The target was immunity protein Imm1 from Glycomyces.

Target sequence: MFKVEWTAHELKPQAEIDELYGELQASIEIDGPGDLAVLIYAAKLLETGYAVARITGYPDRDWVLDYSDIVEFFMCLDAVVEALDAHSAGVIELYPGPDRTEFIVFDAGTGDVRLYRVPWLETTTFEPNSPLPRRITGRPMTTCARRDLVSHFSDLRREFARAAVEHDPRLAVLEPISRWSPN

Starting binder, a 69-residue minibinder: MSREELEKYFEEVLEELFKLDFEVFKELKLAYMLWKYQGKPKTAKKQVEKIAEENPDYAEKPRKIAENL

Here is the predicted structure of the unmutated complex.
Amino acid sequence: MFKVEWTAHELKPQAEIDELYGELQASIEIDGPGDLAVLIYAAKLLETGYAVARITGYPDRDWVLDYSDIVEFFMCLDAVVEALDAHSAGVIELYPGPDRTEFIVFDAGTGDVRLYRVPWLETTTFEPNSPLPRRITGRPMTTCARRDLVSHFSDLRREFARAAVEHDPRLAVLEPISRWSPN
Amino acid sequence: MSREELEKYFEEVLEELFKLDFEVFKELKLAYMLWKYQGKPKTAKKQVEKIAEENPDYAEKPRKIAENL
């Protein structure tokens, strides 16, 4: 099954943490609070050796996600889970495969989730929560169980938030980390 | 430059970088998201300026974006 697996997250030297946190504080001071700036800080904090996570169980290869990949993925993740629950279609904003010119496009309309590799420029024309164009559904695909994918994606936010708070407890009160913390 | 003109230019630079330097593309994409989807033009400006400083061989277009944010 397609999975996101966490890599090792080594604690950074305090001077580096202070610099990264200072960037977050500056963003809040000039433009106010925002989920994306907090995610950027948290992902950079956990990034070790240019990796935060790894994709496994995708056809052809595994690949590494850096801080910017994780941030972009988490920004779309709520919409992805919502579309999966609605048995709809959508785009997972990850850059898979050997050419990195493609997104993962999914269709949950038939029970199992069908995953397609689609040139990312084509995905800019897709309508939200709408059927995929016929030209996409004729391509080679893979499948996974919808419930397994939803369960996995739902756990990722909590797992990330826990790891981030372990590295900097100040994140426990900052959105989106605070709302992803377990109770 | 108008908001619509800046958006188009920003997207054109992103399309170019996607082919030339994928790591810089990803960083610039985050600045684009800060501006377009989070309403954070000043934060986006600082990030684009940092990208230009760190990538002198490809600084002119990012600097033009930053000047218009």
């Amino acid at each position: 099954m397609f999975k996101v697996e966490w890599t090792a997250h080594e604690l950074k030297p305090q001077a580096e943490i202070d610099e990264l946190y200072g960037e977050l504080q500056a963003s809040i001071e000039i433009d106010g609070p925002g989920d994306l700036a907090v995610l950027i800080y948290a992902a950079k904090l956990l990034e070790t050796g240019y990796a935060v996570a790894r994709i496994t169980g995708y056809p052809d290869r595994d690949w590494v996600l850096d801080y910017s990949d994780i941030v972009e993925f988490f920004m779309c993740l709520d919409a992805v889970v919502e579309a999966l629950d609605a048995h709809s279609a959508g785009v997972i904003e990850l850059y898979p495969g050997p050419d990195r010119t493609e997104f993962i496009v999914f269709d949950a309309g038939t029970g199992d989730v069908r995953l397609y590799r689609v040139p990312w420029l084509e995905t800019t024309t897709f309508e939200p929560n709408s059927p995929l164009p016929r030209r996409i559904t004729g391509r080679p695909m893979t499948t996974c169980a919808r419930r397994d994918l939803v369960s996995h994606f739902s756990d990722l936010r909590r797992e990330f938030a826990r790891a981030a708070v372990e590295h900097d407890p100040r994140l426990a009160v900052l959105e989106p980390i605070s709302r992803w913390s377990p109770n | 430059m108008s908001r619509e003109e800046l958006e188009k230019y920003f997207e054109e630079v992103l399309e170019e970088l996607f082919k030339l330097d994928f790591e810089v593309f990803k960083e610039l994409k985050l600045a684009y998201m800060l501006w377009k989807y989070q309403g954070k033009p000043k934060t986006a400006k600082k990030q684009v300026e940092k990208i230009a400083e760190e990538n002198p061989d490809y600084a002119e277009k990012p600097r033009k974006i930053a000047e218009n944010l």

All structures and effects on binding described here were predicted by computation, and none was measured in a laboratory.

## Variant 1: E23N and F25W

The E23N and F25W variant was predicted to leave the binder less able to bind the target, so the starting design remained the parent. On the binder's second helix, Glu23 had sat near the like-charged target Asp66, and Phe25 had rested against target Tyr95. The variant could not be placed reliably on the target, so contacts explained nothing here, and neither mutation could be blamed alone.

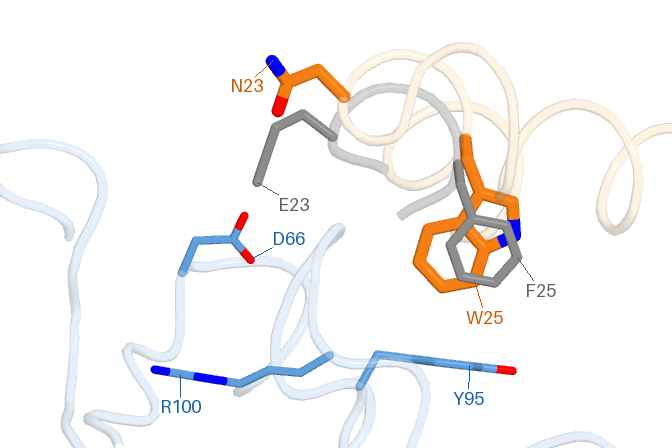
E23N and F25W beside target Asp66, Tyr95 and Arg100, with old side chains gray, new ones orange and target residues blue. Each close-up shows one of several predicted models, with close polar atoms joined by dashes; the text counts only contacts that most of the models share.

## Variant 2: F18Y

Within the binder's first helix, F18Y decreased the predicted affinity and was dropped. Binder Phe18 had nestled among target Tyr95, Arg100, Thr101 and Trp120. An added hydroxyl may have been hard to accommodate there in this parent, although no dependable model of the complex emerged to support that reading.

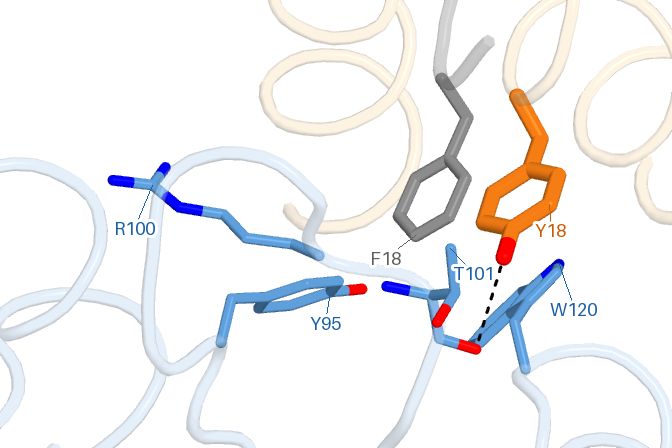
F18Y with target Tyr95, Arg100, Thr101 and Trp120.

## Variant 3: F22H and K40M

Compared with the parent, the binder carrying F22H and K40M showed a gain in predicted affinity, and both mutations were kept. In the second helix, His22 preserved the phenylalanine's packing against target Tyr95 and Arg100 and added a hydrogen bond to the Arg100 backbone. In the following loop, binder Lys40 had hydrogen-bonded to the backbone of target Asp31 and Gly32, whereas Met40 lay against Ser27, Asp31 and Ala37. Either the polar ring or the broader loop packing could have helped.

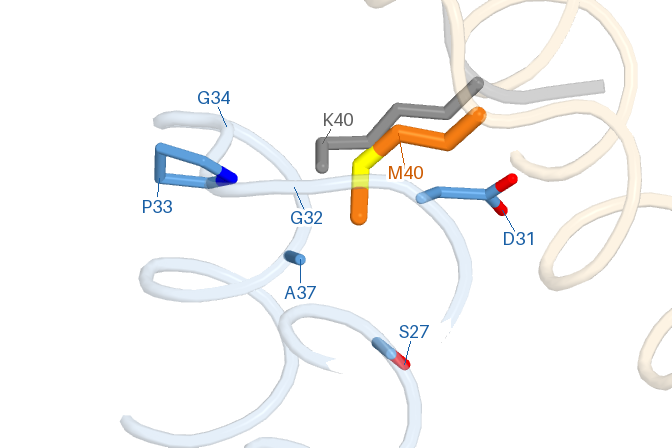
K40M with target Ser27, Ala37 and the stretch from Asp31 to Gly34.

## Variant 4: Q38Y

The Q38Y variant was expected to bind far less well than its parent and was discarded. Gln38, in the binder's loop, had touched target Gly34 and Leu36 and hydrogen-bonded to the backbone of Asp35 and Leu36. Tyrosine reached target Leu36 and Met75 but made neither bond. Hydrophobic contact apparently could not replace an amide paired with exposed backbone.

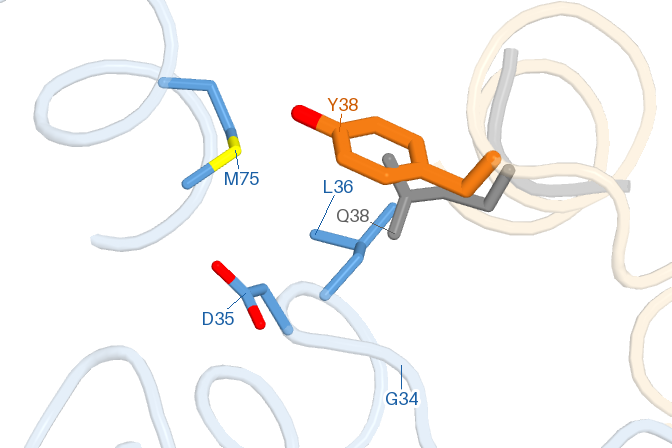
Q38Y with target Gly34, Asp35, Leu36 and Met75.

## Variant 5: Q38R and K42L

Together, Q38R and K42L sharply decreased the computed affinity, and the parent stood. The pair replaced both the backbone-binding Gln38 and third-helix Lys42, which had leaned on target Ile30 and Asp31. No trustworthy binding arrangement was found. A second loss on replacing binder Gln38 fitted a role for its amide, but K42L may also have contributed.

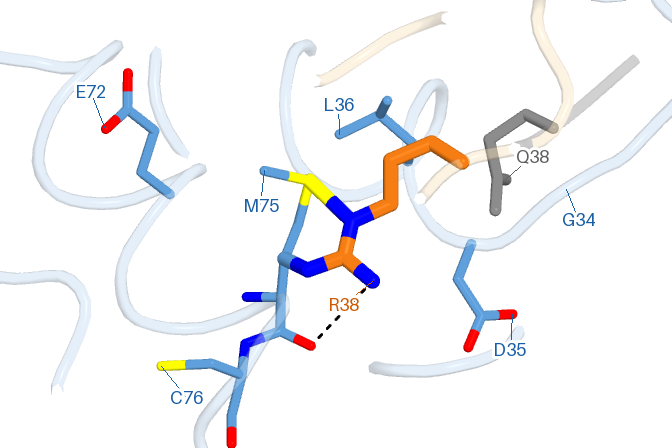
Q38R with target Gly34, Asp35, Leu36, Glu72, Met75 and Cys76.

## Variant 6: F18Y

Against a parent that now held His22 and Met40, the binder carrying F18Y gained predicted affinity and became the new parent. The binder shifted on the target, and its residue 18 left target Tyr95, Thr101 and Trp120 for Pro98. Binder Lys26 lost its salt bridge to target Asp69, but moved away from the like-charged Arg100 and settled against Asp66 and Ser68.

Aromatic rings stack well on proline, which may have favored this arrangement. The same mutation had been unfavorable in variant 2, so its value depended on the surrounding sequence.

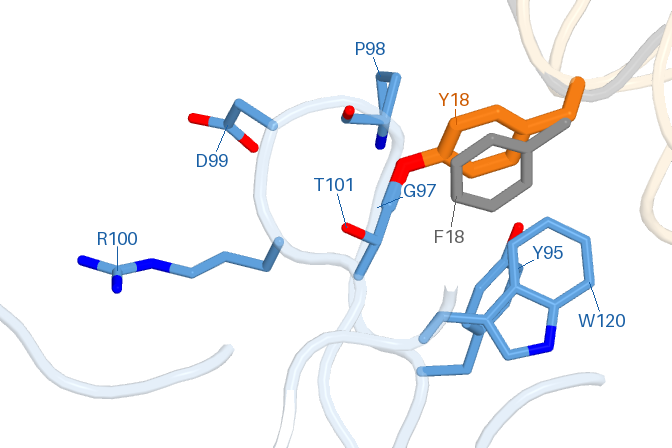
F18Y, with the old binder overlaid on the new pose, near target Tyr95, Gly97 to Thr101 and Trp120.

## Variant 7: Q47K

The Q47K variant was predicted to leave the binder better able to bind, and it was carried forward. Gln47, in the third helix, had made no consistent target contact. Lys47 sat near target Lys44, a like-charge pairing that would ordinarily be unfavorable. Binder Thr43 gained a hydrogen bond to target Ser27, so the benefit may have been indirect, but the lysine's own contact did not explain it.

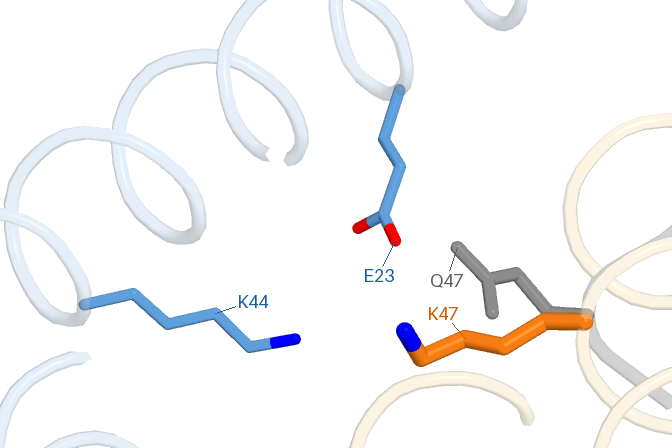
Q47K with target Glu23 and Lys44.

## Variant 8: K8E and E15N

Within the first helix, K8E and E15N left the modelled affinity about the same, and the pair was not adopted. Binder position 8 made no lasting contact with either charge. Asn15, unlike the parent's glutamate, hydrogen-bonded to target Tyr95 and touched Pro98. Either these contacts were worth little or K8E offset them.

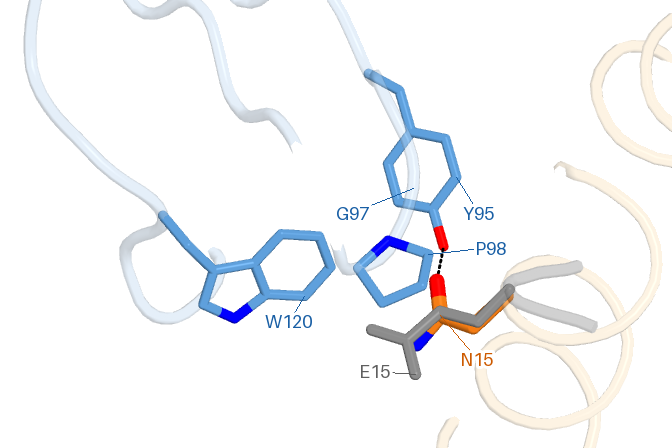
E15N with target Tyr95, Gly97, Pro98 and Trp120.

## Variant 9: D21K

Relative to the parent, the binder carrying D21K showed a loss of predicted affinity and was set aside. Binder Asp21, between the first two helices, had no regular partner, and the lysine only grazed target Pro98 and Asp99. The binder moved, separating its Tyr18 from target Pro98 and its Lys26 from packing with target Asp66 and Tyr67. That rearrangement probably outweighed any attraction to Asp99.

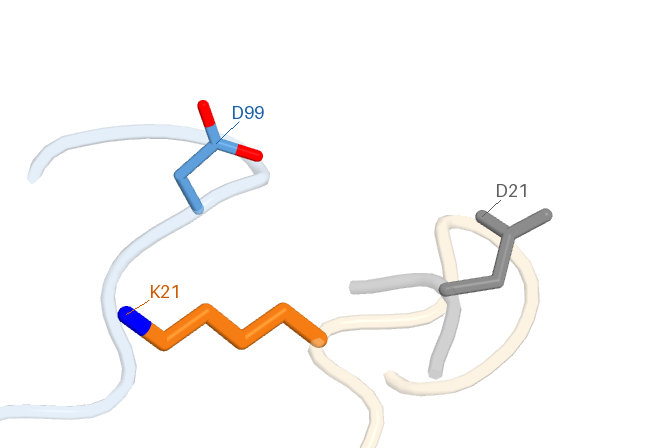
D21K near target Asp99, with the old binder overlaid on the new pose.

## Variant 10: Y18F

The Y18F reversion was expected to weaken binding, so tyrosine stayed. Without the hydroxyl, the ring left target Pro98 for Arg100 and Thr101. As the binder repositioned, its Lys26 lost packing against target Asp66, Tyr67 and Ser68, and its Glu23 approached the like-charged Asp66. Together with variant 6, this suggested that Tyr18 helped determine how the whole binder sat in this background.

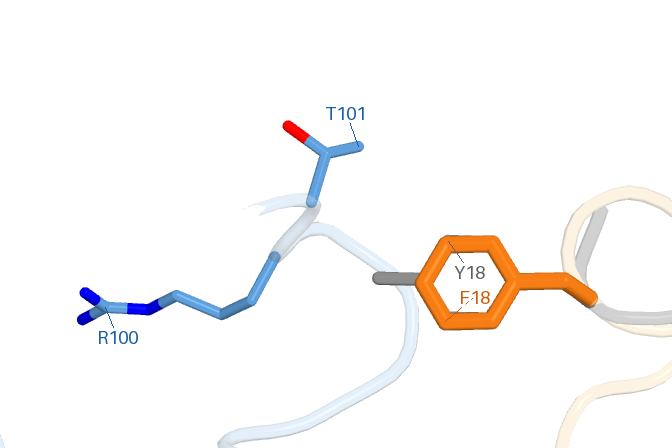
Y18F near target Arg100 and Thr101, with the old binder overlaid on the new pose.

## Variant 11: E15N, Y37E and M40Y

The combination of E15N, Y37E and M40Y increased the predicted affinity, and all three passed into the parent. Binder Met40 had touched target Asp31 and Ala37. Tyr40 lay against target Gly34, Leu36 and Ala37 and hydrogen-bonded to the backbone of Gly34, Asp35 and Leu36. Binder Glu37 kept the former tyrosine's contact with target Met75 and added Leu36, while Asn15 met target Pro98. Elsewhere, binder Lys19 gained a salt bridge to target Asp99, and Lys26 lost one to target Asp66.

Tyr40's mix of ring packing and backbone bonding was a plausible source of the gain, but no variant isolated it.

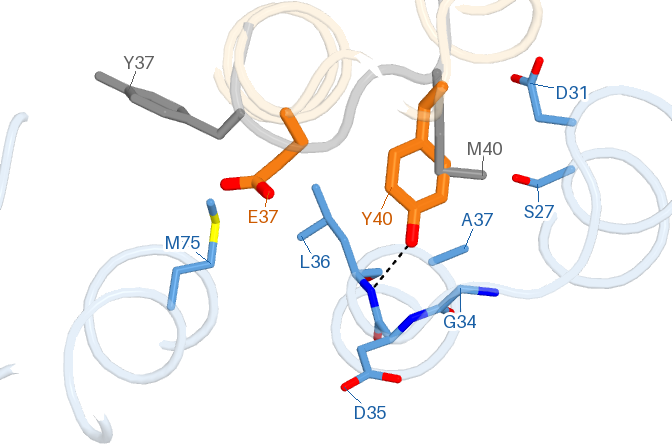
M40Y and Y37E with target Ser27, Asp31, Gly34 to Ala37 and Met75.

## Variant 12: K19R

Compared with the parent, the binder carrying K19R showed essentially no change in computed affinity, and lysine was retained. In the first helix, Arg19 gave up the salt bridge to target Asp99 and found no stable replacement. That ion pair therefore seemed dispensable, as salt bridges exposed to water often are.

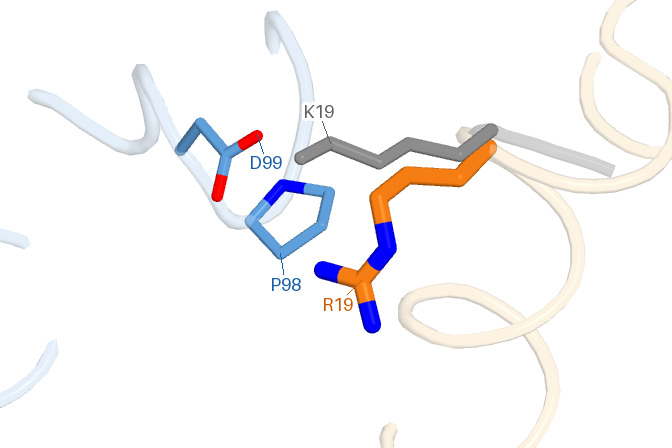
K19R with target Pro98 and Asp99.

## Variant 13: L14F and Y40D

The L14F and Y40D variant was predicted to be far less able to bind and was rejected. In the first helix, Phe14 packed against target Tyr95, which leucine had only brushed. Binder Asp40, however, lost all of the tyrosine's contacts with target Gly34 through Ala37, and the binder shifted. A short, charged side chain probably could neither reach that backbone nor cover Leu36, though the two mutations were not tested separately.

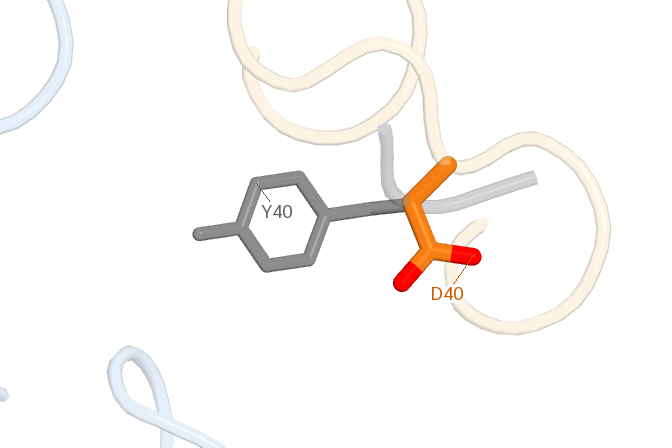
Y40D, with the old binder overlaid on the new pose and no target residue near enough to draw.

## Variant 14: L34I

Within the second helix, L34I greatly decreased the predicted affinity, so leucine stayed. Both isomers touched target Leu36 and Ile40, and the local contacts did not account for the loss. The binder did move, pulling its Tyr18 off target Pro96 and Gly97. Isoleucine branches closer to the backbone, which may have changed how the helix seated.

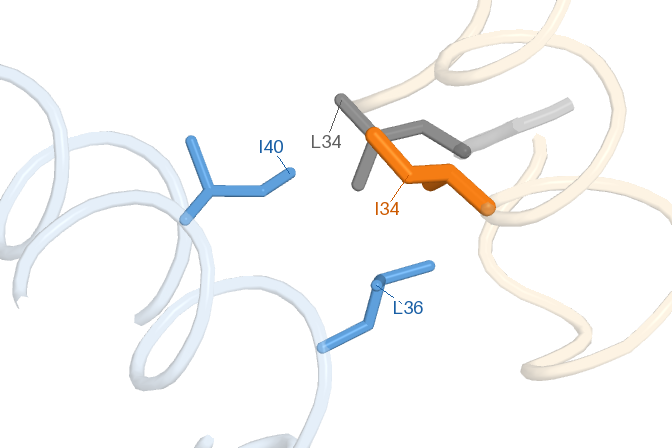
L34I with target Leu36 and Ile40.

## Variant 15: F25Y, K42M and T43H

Against the parent, the binder carrying F25Y, K42M and T43H showed a large loss of modelled affinity and was not kept. Binder residue 25 only skimmed target Tyr95 with either ring. In the third helix, Met42 held on to target Ile30 but lost Asp31. His43 kept a hydrogen bond to target Ser27 and a backbone bond to Asp31, but lacked threonine's side-chain bond to that aspartate. A looser hold on Asp31 was a likely cause, though no single mutation could be blamed.

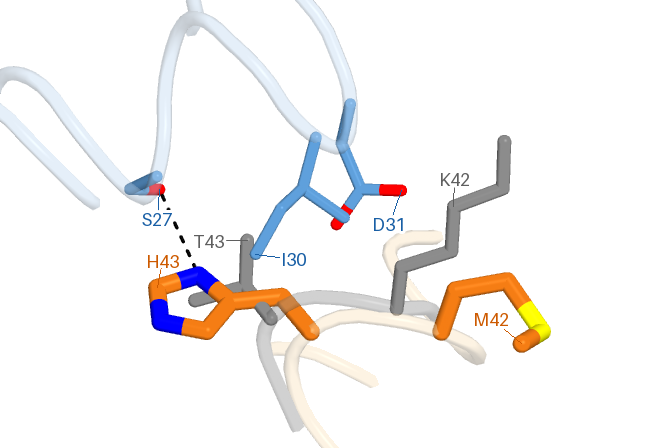
T43H and K42M with target Ser27, Ile30 and Asp31.

## Variant 16: M33R

The M33R variant was expected to leave the binder much less able to bind, and the parent was unchanged. Met33, in the second helix, had covered target Val71, Glu72 and Met75. Arginine formed salt bridges with target Glu72 and Glu93 but lost Val71, and the binder shifted, taking its Tyr18 away from target Pro96 and Gly97. The new ion pairs apparently did not make up for a poorer fit on this partly hydrophobic surface.

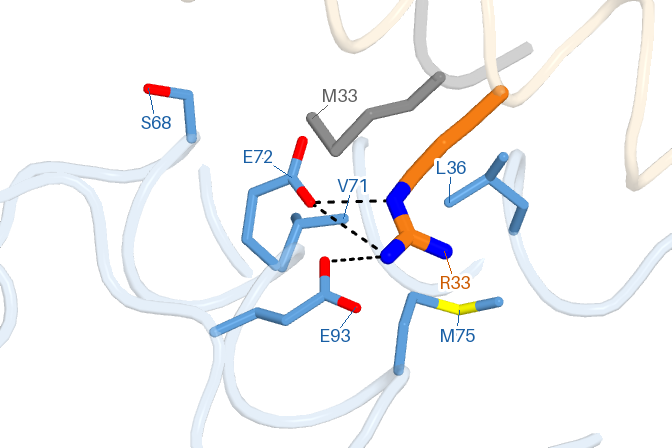
M33R with target Leu36, Ser68, Val71, Glu72, Met75 and Glu93.

## Variant 17: K26Y and E27L

Together, K26Y and E27L steeply decreased the predicted affinity, and neither was adopted. In the second helix, Lys26 had paired with target Glu47 while lying along Asp66, Tyr67 and Ser68. Binder Glu27 had paired with target Lys44 and hydrogen-bonded to Tyr67. The variant's placement was too uncertain to interpret, but removing both complementary charges was a plausible cause.

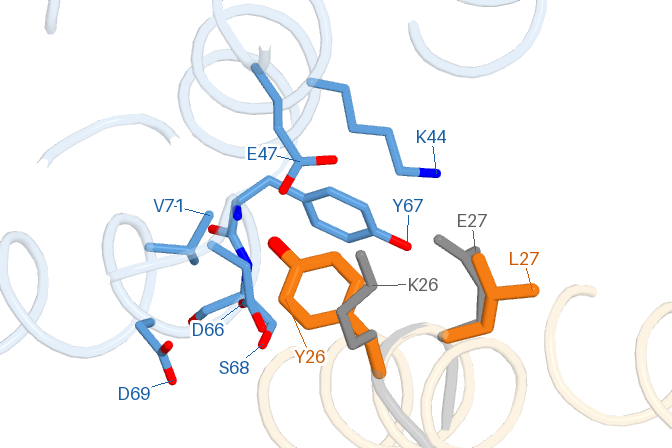
K26Y and E27L, overlaid on the parent's pose, with target Lys44, Glu47, Asp66 to Asp69 and Val71.

## What the predictions favored

The best design overall was variant 11: MSREELEKYFEEVLNELYKLDHEVFKELKLAYMLWKEQGYPKTAKKKVEKIAEENPDYAEKPRKIAENL

It differed from the start by E15N, F18Y, F22H, Y37E, K40Y and Q47K. It was predicted to bind far better than the starting design, and its interface was modelled with confidence.

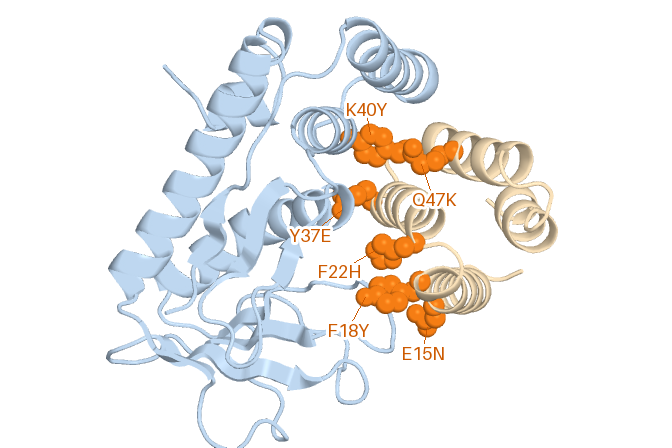
The final complex, with the target pale blue, the binder pale orange and the side chains that differ from the start as orange spheres.

The predictions favored a hydrophobic center on the binder's second helix, with Leu30, Met33 and Leu34 against target Leu36, Ile40, Tyr67, Val71 and Met75. Complementary charges bordered it, with binder Lys26 facing target Glu47, binder Glu27 facing target Lys44, and binder Lys29 facing target Asp69 and Glu72. Leu30 and Lys29 were never mutated, so their roles rested on contacts alone.

On one side, the preferred binder offered Tyr18 to the target's Pro96 to Pro98 loop, a choice that paid off only after F22H and K40M. On the other, it offered neutral hydrogen-bonding groups to the target backbone from Gly34 to Leu36, first through Gln38 and finally through Tyr40. Binder Lys42 and the small, polar Thr43 held target Asp31. Binder Lys47 was also favored, without a clear structural reason.

The predictions argued against isoleucine at binder position 34, arginine at 33, lysine at 21 and tyrosine at 38. With less certainty, because the mutations came in groups, they also argued against aspartate at 40, removing the charges at 26 and 27, and replacing Lys42 and Thr43. Overall, they favored side chains that kept the central helix seated and both flanks engaged over ones that added a local contact at the expense of that fit.